The target is an Smr/MutS family protein from a Leptospiraceae bacterium, possibly a single domain of it: MREIHVRRLRYPEARRELERQLNAAFMAGERRVHVVHGVGSGRLKKMVADLVQEMGFGSVVERDALMYNPGVTVVDLFPPDQQTLKMYRG

The starting binder is a nanobody of 123 residues: QVQLQESGGGLVQAGGSLRLSCTTSGLTDSIVFLSWFRQAPGEEREFVGAIMVGLGTTDYADSVKGRFTISRDNAKNTFYLQMNSLKTEDTAVYYCAAMARDPDVPGSIVTYWGQGTQVTVSS

Predicted starting complex, target first:
């Protein structure tokens, strides 16, 4: 399970690192990632949700009450075309 | 549905440069990932490079890093492959491809392909 840690990054760096790792996870064929953004003011949490929507290849998972962690957002990734993924990994 | 059309292929001497274009049409707002692949005679199609449409992040195969650059012109629905320092081993048919959300299957990604354009690098 990939964990993407952005909690201690300034906002522009956090966005760039999240983008980099979400793209890498998608192209690796990963199906779910955890984004560790912390609680704070909620600014990074909102950025995570906005970025996932903007990128268009994943969705934020509605969390189970038993597994709830307010400092973590769970993201499901849409499956890539397996033939294209095979060619990419080469 | 997304349609793609490559252009700009041709004959070029080793060490030279060439720019390929790929024009996209149809449901272009559904595109999340634009890429270039190539296929030499007798070889499998291989990845060259890609650009993530949302944020413009690029990624390249190791064999072309530092020589090839992908860029976009959103106003023209066109993305490009700038190929510099070309080598004879870069000879191939180059294809552009788009990964796009499928409007009929939520949460699904479909890949659309262009027809290909020939690049020939002579020594």

The site combines helical target residues, among them E19, N23, F26, M27, E54, M87 and Y88, with loop residues such as G56 and F78. At the start, the binder's CDR1 lies against target M27 and G56, CDR2 reaches E19, N23 and E54, and CDR3 covers F26, F78 and T84. Framework side chains meet target M87 and Y88. Numbering is sequential along each chain and follows no antibody scheme. All structures and binding effects here are computed predictions, not measurements.

The first variant combines G54D and D59W, and it is predicted to bind worse than the starting design. Originally, binder G54 only grazes target E54, while binder D59 hydrogen-bonds to target Y88. The variant has no reliable modelled pose, so its contacts cannot be read and neither substitution can be singled out. The starting design remains the incumbent, the best design so far and the basis for the next variant.

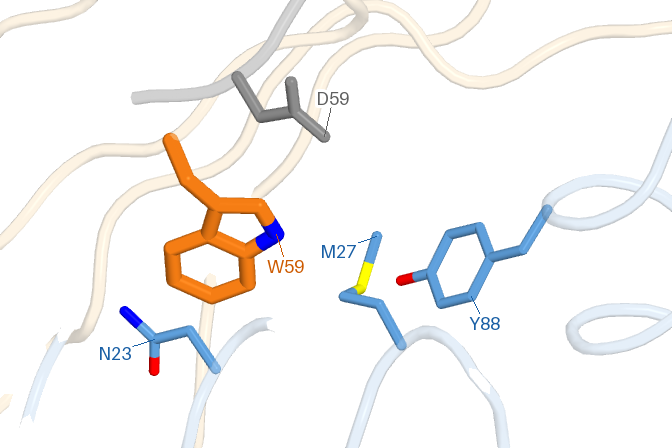
D59W beside target N23, M27 and Y88, with the old side chain in gray, the new one in orange and target residues in blue. In every panel, a dashed line is a polar contact in that particular model; the description keeps to bonds found in a majority of the models.

Applied to CDR2, M52Q is predicted to be highly beneficial for binding. The methionine rests against target N23. Glutamine keeps that contact, adds target M55 and F57, and hydrogen-bonds to the backbone of M55. Its amide offers a donor that methionine lacks, which plausibly anchors the loop. Elsewhere, binder F33 reaches target N23, binder R101 meets target F78, and binder I109 forms a backbone-to-backbone hydrogen bond with target P79. M52Q is carried forward.

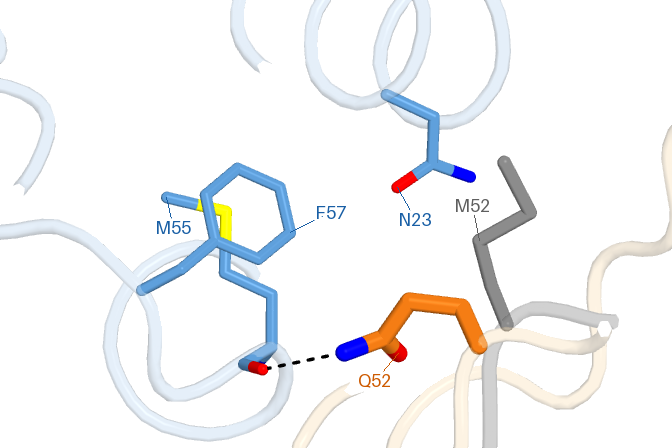
M52Q with target N23, M55 and F57.

Carrying T57V, the binder is expected to be weaker than the incumbent. Binder T57 hydrogen-bonds to target E19, whereas valine simply lies against E19 and N23. The backbone bond from binder I109 to target P79 also disappears. Valine is about the size of threonine but has no hydroxyl, so the likely cost is depriving the target carboxylate of a partner.

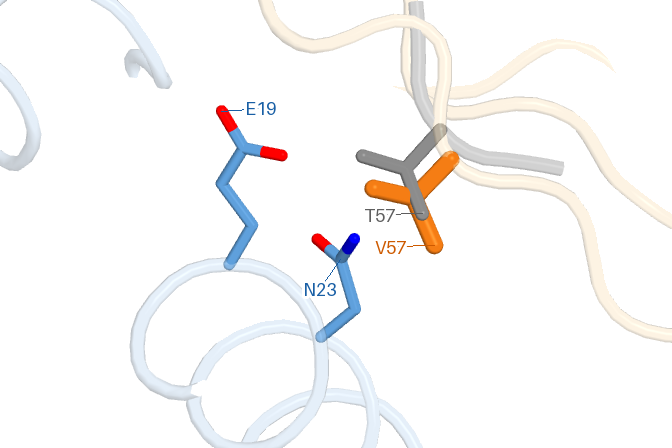
T57V with target E19 and N23.

The variant with G54A and L55I is predicted to bind about as well as the incumbent. Alanine touches target E54, while isoleucine keeps the leucine's contacts with target E19 and M55 but gives up L51 and E54. Binder T57 switches its hydrogen bond from target E19 to N23, and binder R101 and I109 lose their respective links to target F78 and P79. The pair is not retained.

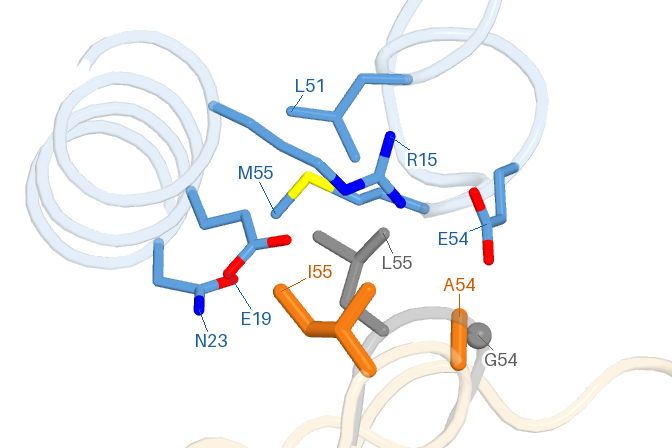
G54A and L55I with target E19, L51, E54 and M55.

Applied together in CDR3, A97H and G107R are predicted to benefit binding. Binder A97 has no stable contact, but histidine lies against target Y88 and hydrogen-bonds to it, and binder S35 and F37 also engage that tyrosine. Binder G107 only skims target F78 and P79, whereas arginine contacts F78, hydrogen-bonds to target S59 and forms a salt bridge with target D76. These additions appear to outweigh the packing lost by binder F33 and Q52 at target N23 and by binder R45 at target M87. Credit cannot be divided between the substitutions, and both join the incumbent.

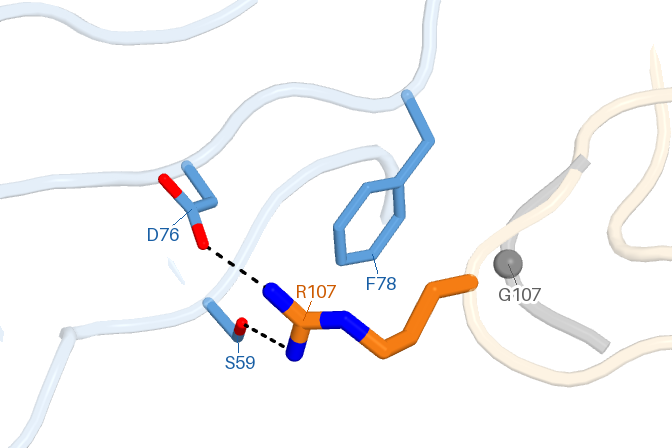
G107R with target S59, D76 and F78.

With F33Y and G54D, the binder is modelled as weaker than the incumbent. Tyrosine preserves the phenylalanine's contacts with target F26, M27 and F57 and adds a hydrogen bond to N23. The aspartate hardly reaches the target, and binder Q52 stops packing against target M55. Repulsion between the aspartate and target E54 would fit both G54D variants, although neither isolates it.

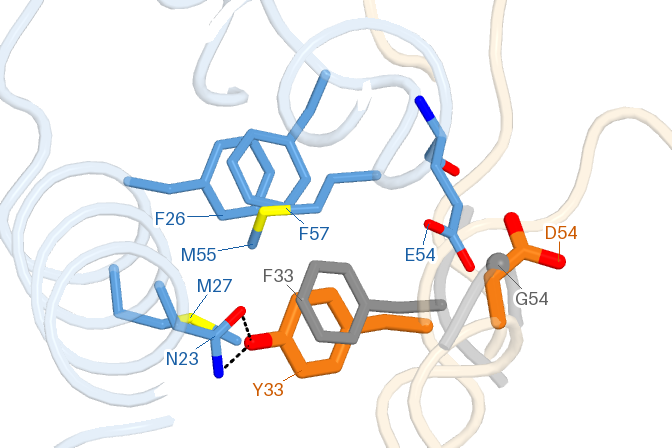
F33Y and G54D with target N23, F26, M27, E54 and F57.

For the G54A and R101Q variant, predicted binding is about the same. Alanine again touches target E54. Glutamine at binder position 101 preserves the arginine's hydrogen bond to the backbone of target G56, suggesting that this contact does not need a positive charge. The incumbent stays.

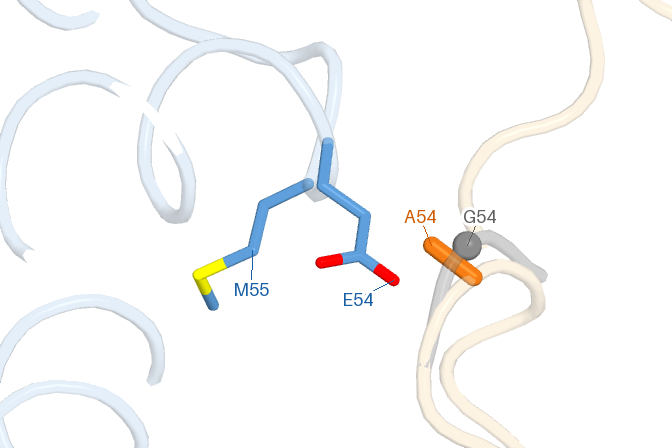
G54A with target E54 and M55.

Introduced together, Q52E and T111S are predicted to be highly detrimental. Glutamate sits against target N23, M55 and F57 but lacks the glutamine's bond to the M55 backbone. Serine hydrogen-bonds to target D81 and T84, where threonine only brushes P80 and T84. Packing is gained at target M87 and T84, but binder H97 loses its bond to target Y88. A likely cause is the replacement of a donor at position 52 with a charged acceptor, though T111S may contribute.

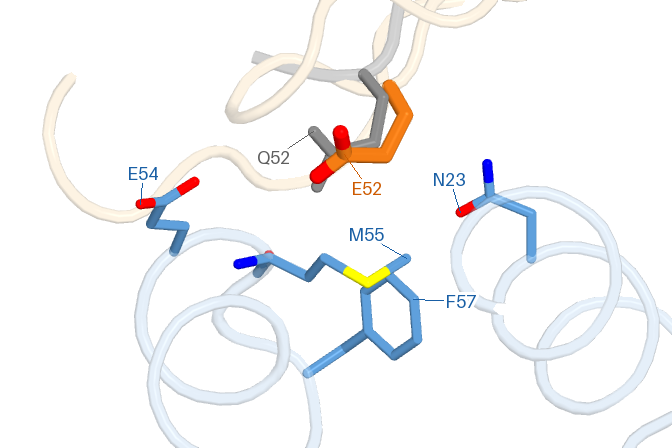
Q52E with target N23, E54, M55 and F57.

Carrying G54Y, the binder is expected to be little different from the incumbent. Tyrosine lies against target E54 and M55, covering surface that glycine cannot. However, binder Q52 loses its packing against target M55, and binder L55 loses target L51 and E54. The ring seems to gain contact at its neighbours' expense, and it is not kept.

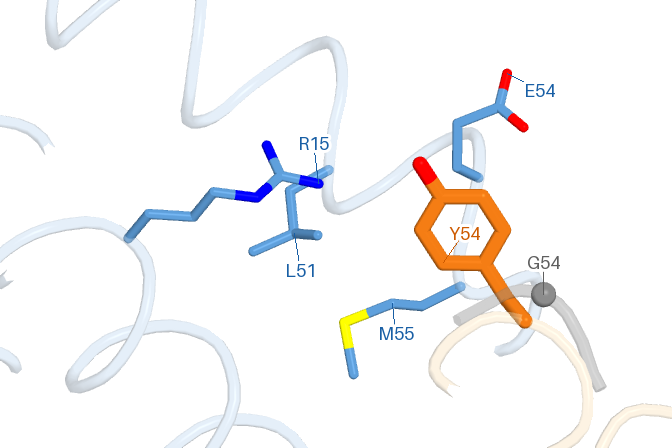
G54Y with target R15, L51, E54 and M55.

The V32E variant is predicted to bind far worse. Both side chains at this CDR1 position touch target G56, but with glutamate, binder R101 loses its bond to the G56 backbone and binder Q52 no longer packs against target M55. A carboxylate is probably costly to bury against a glycine that offers no countercharge, and it may disturb the nearby contacts.

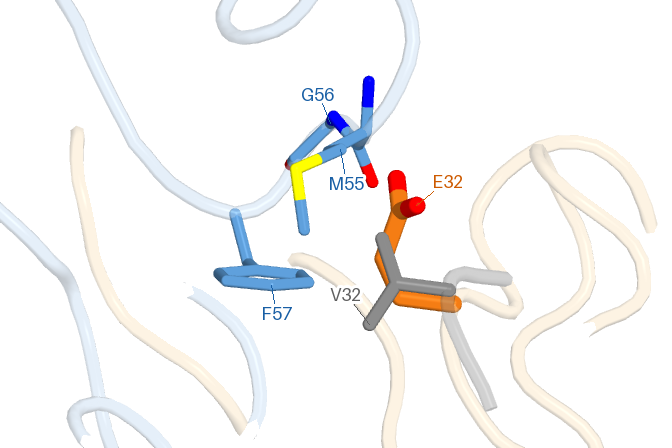
V32E with target M55, G56 and F57.

Applied to the incumbent, S35F is predicted to be neutral. Serine touches and hydrogen-bonds to target Y88, while phenylalanine contacts target M27 and T84. Binder F37 and H97 also let go of Y88, but binder D59 bonds to it, and binder Q52 gains target N23 and F57. One set of contacts apparently compensates for the other, and serine stays.

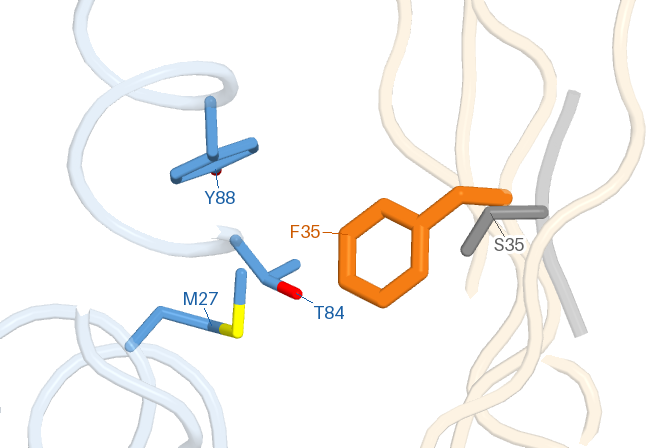
S35F with target M27, T84 and Y88.

With G54P, the binder is modelled as roughly equal to the incumbent. Proline makes fuller contact with target E54 than glycine does, while binder Q52 and L55 lose packing against target M55 and L51, respectively. CDR2 seems to tolerate a more restricted backbone here without profiting from it.

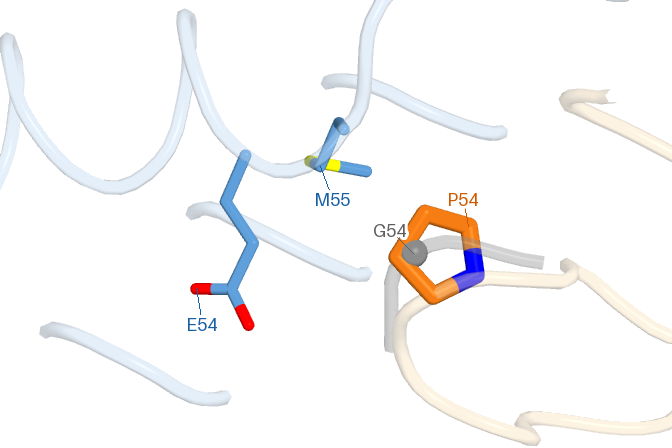
G54P with target E54 and M55.

The variant with F33L and S35T is predicted to bind about the same. Leucine leaves the phenylalanine's patch of target F26, M27 and F57 and touches Y88 instead. Threonine retains a hydroxyl and the serine's contacts with target Y88, and binder H97 gains target M87. The new packing may offset the loss of the aromatic ring. Neither substitution is adopted.

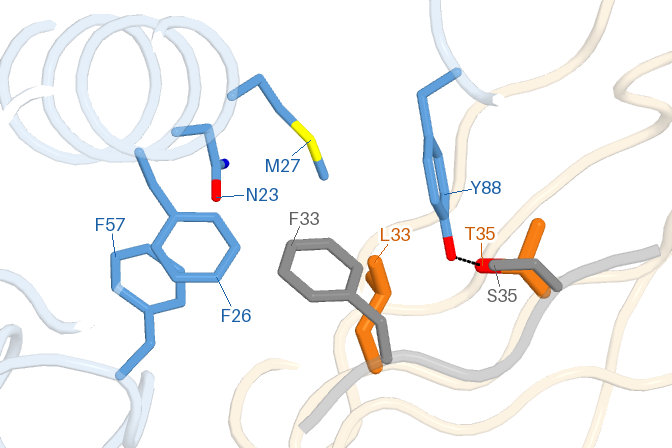
F33L and S35T with target F26, M27, F57 and Y88.

Made together, L55M and R107I are predicted to be neutral for binding. The new methionine keeps target E19, L51 and M55 and trades E54 for F57, which binder Q52 also reaches. Isoleucine keeps target F78 but loses the arginine's salt bridge to D76 and hydrogen bond to S59. Either those polar contacts matter little or the CDR2 packing makes up for them. The incumbent is unchanged.

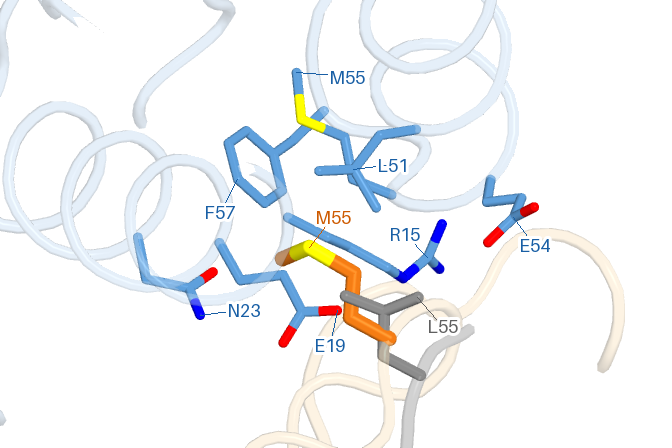
Binder L55M with target E19, L51, E54, M55 and F57.

Carrying G54L, the binder is expected to be weaker than the incumbent. Leucine adds contact with target E54, but binder Q52 loses packing against target M55 and binder R101 loses its bond to target G56. That bond is the likelier explanation, since it survives with alanine, proline and tyrosine at position 54. Size alone does not account for the result, as tyrosine is larger.

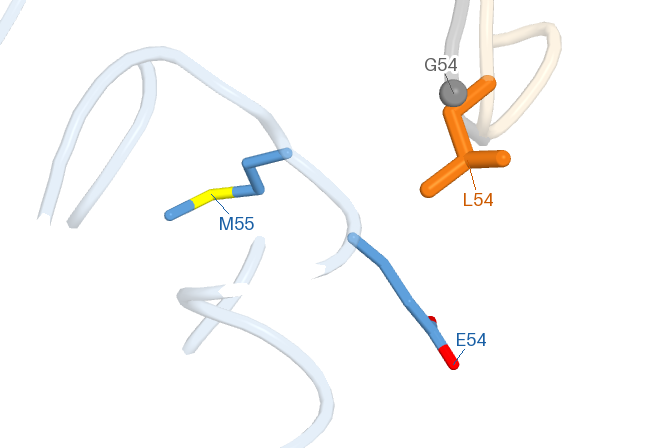
G54L with target E54 and M55.

For G54A alone, the prediction is about the same binding. The added methyl group meets target E54, while binder Q52 loses packing against target M55. This looks like an even exchange, and glycine remains.

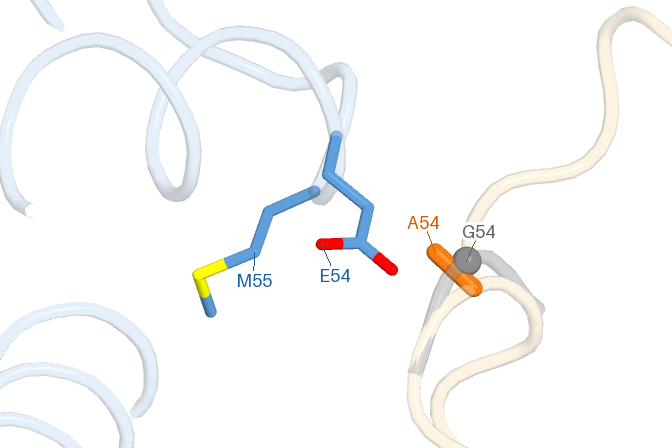
G54A alone, with target E54 and M55.

Applied as a pair, Q52R and R107F are predicted to be highly detrimental to binding. Arginine at binder position 52 touches and hydrogen-bonds to target N23, giving up the glutamine's packing and backbone bond at target M55. Phenylalanine at 107 keeps target F78 but loses S59 and D76. The neutral variant containing R107I sheds those same contacts, so Q52R is the likelier cause, though it is not tested alone. As with Q52E, a large predicted loss accompanies the missing bond to the target M55 backbone.

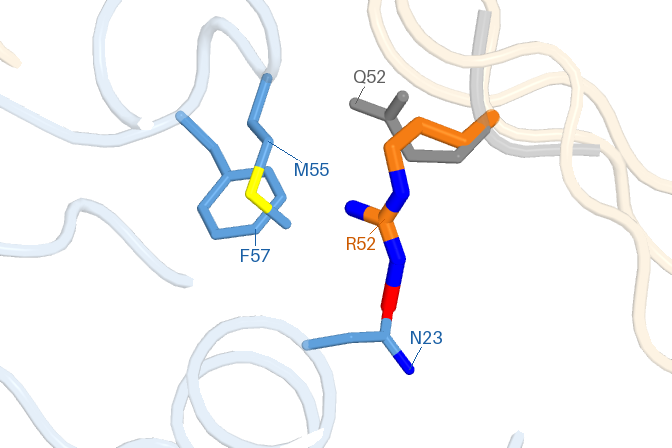
Q52R with target N23, M55 and F57.

Carrying L55I alone, the binder is expected to be stronger than the incumbent. Leucine touches target E19, L51, E54 and M55, whereas isoleucine touches only E19 and M55, so the contacts do not explain the gain. Branching nearer the backbone may suit the loop's shape. If so, the effect depends on context, because L55I is predicted to be neutral when paired with G54A in the earlier binder lacking A97H and G107R. L55I is kept.

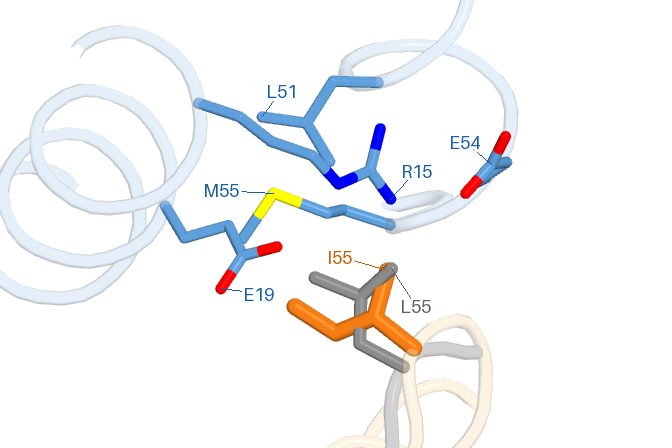
L55I with target E19, L51, E54 and M55.

The best design overall carries M52Q, L55I, A97H and G107R. It is predicted to bind far better than the starting nanobody, and its interface is modelled with confidence. Its sequence is: QVQLQESGGGLVQAGGSLRLSCTTSGLTDSIVFLSWFRQAPGEEREFVGAIQVGIGTTDYADSVKGRFTISRDNAKNTFYLQMNSLKTEDTAVYYCHAMARDPDVPRSIVTYWGQGTQVTVSS

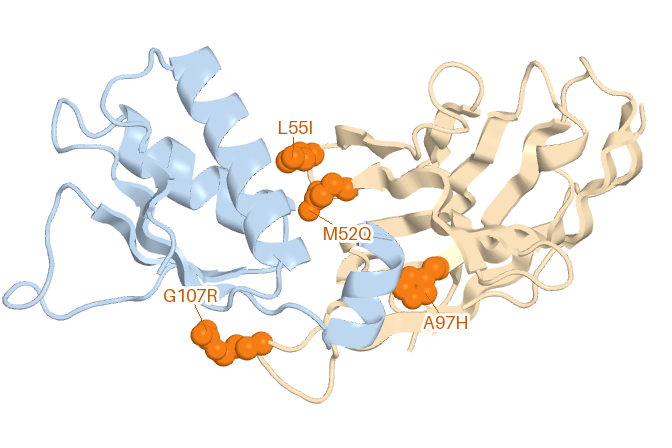
The whole final complex, with the target in pale blue, the binder in pale orange and the side chains that differ from the start as orange spheres.

Against this target, the predictions most clearly favor glutamine at binder position 52, where it hydrogen-bonds to the backbone of target M55. Nearby, they favor isoleucine at 55 against target E19 and M55, the hydroxyl-bearing threonine over valine at 57, and valine over glutamate at 32 beside target G56. Either arginine or glutamine at 101 can supply the bond to the G56 backbone. Histidine at 97, facing target Y88, and arginine at 107, facing target S59, D76 and F78, are favored as a pair, although the salt bridge is not shown to be essential.

Much of the remaining modelled interface is hydrophobic. Binder F33, M99 and I109 cover the patch formed by target F26, M27, F57, F78 and P80, while framework F37, F47 and W113 meet target M87 and Y88. Binder S35 adds a hydrogen bond to Y88, though positions 33 and 35 both tolerate some change. The predictions argue against a negative charge at 32 and, from paired substitutions only, against either charge at 52 and aspartate at 54. They give no reason to replace glycine at 54, where alanine, proline and tyrosine add contact without benefit and leucine is detrimental.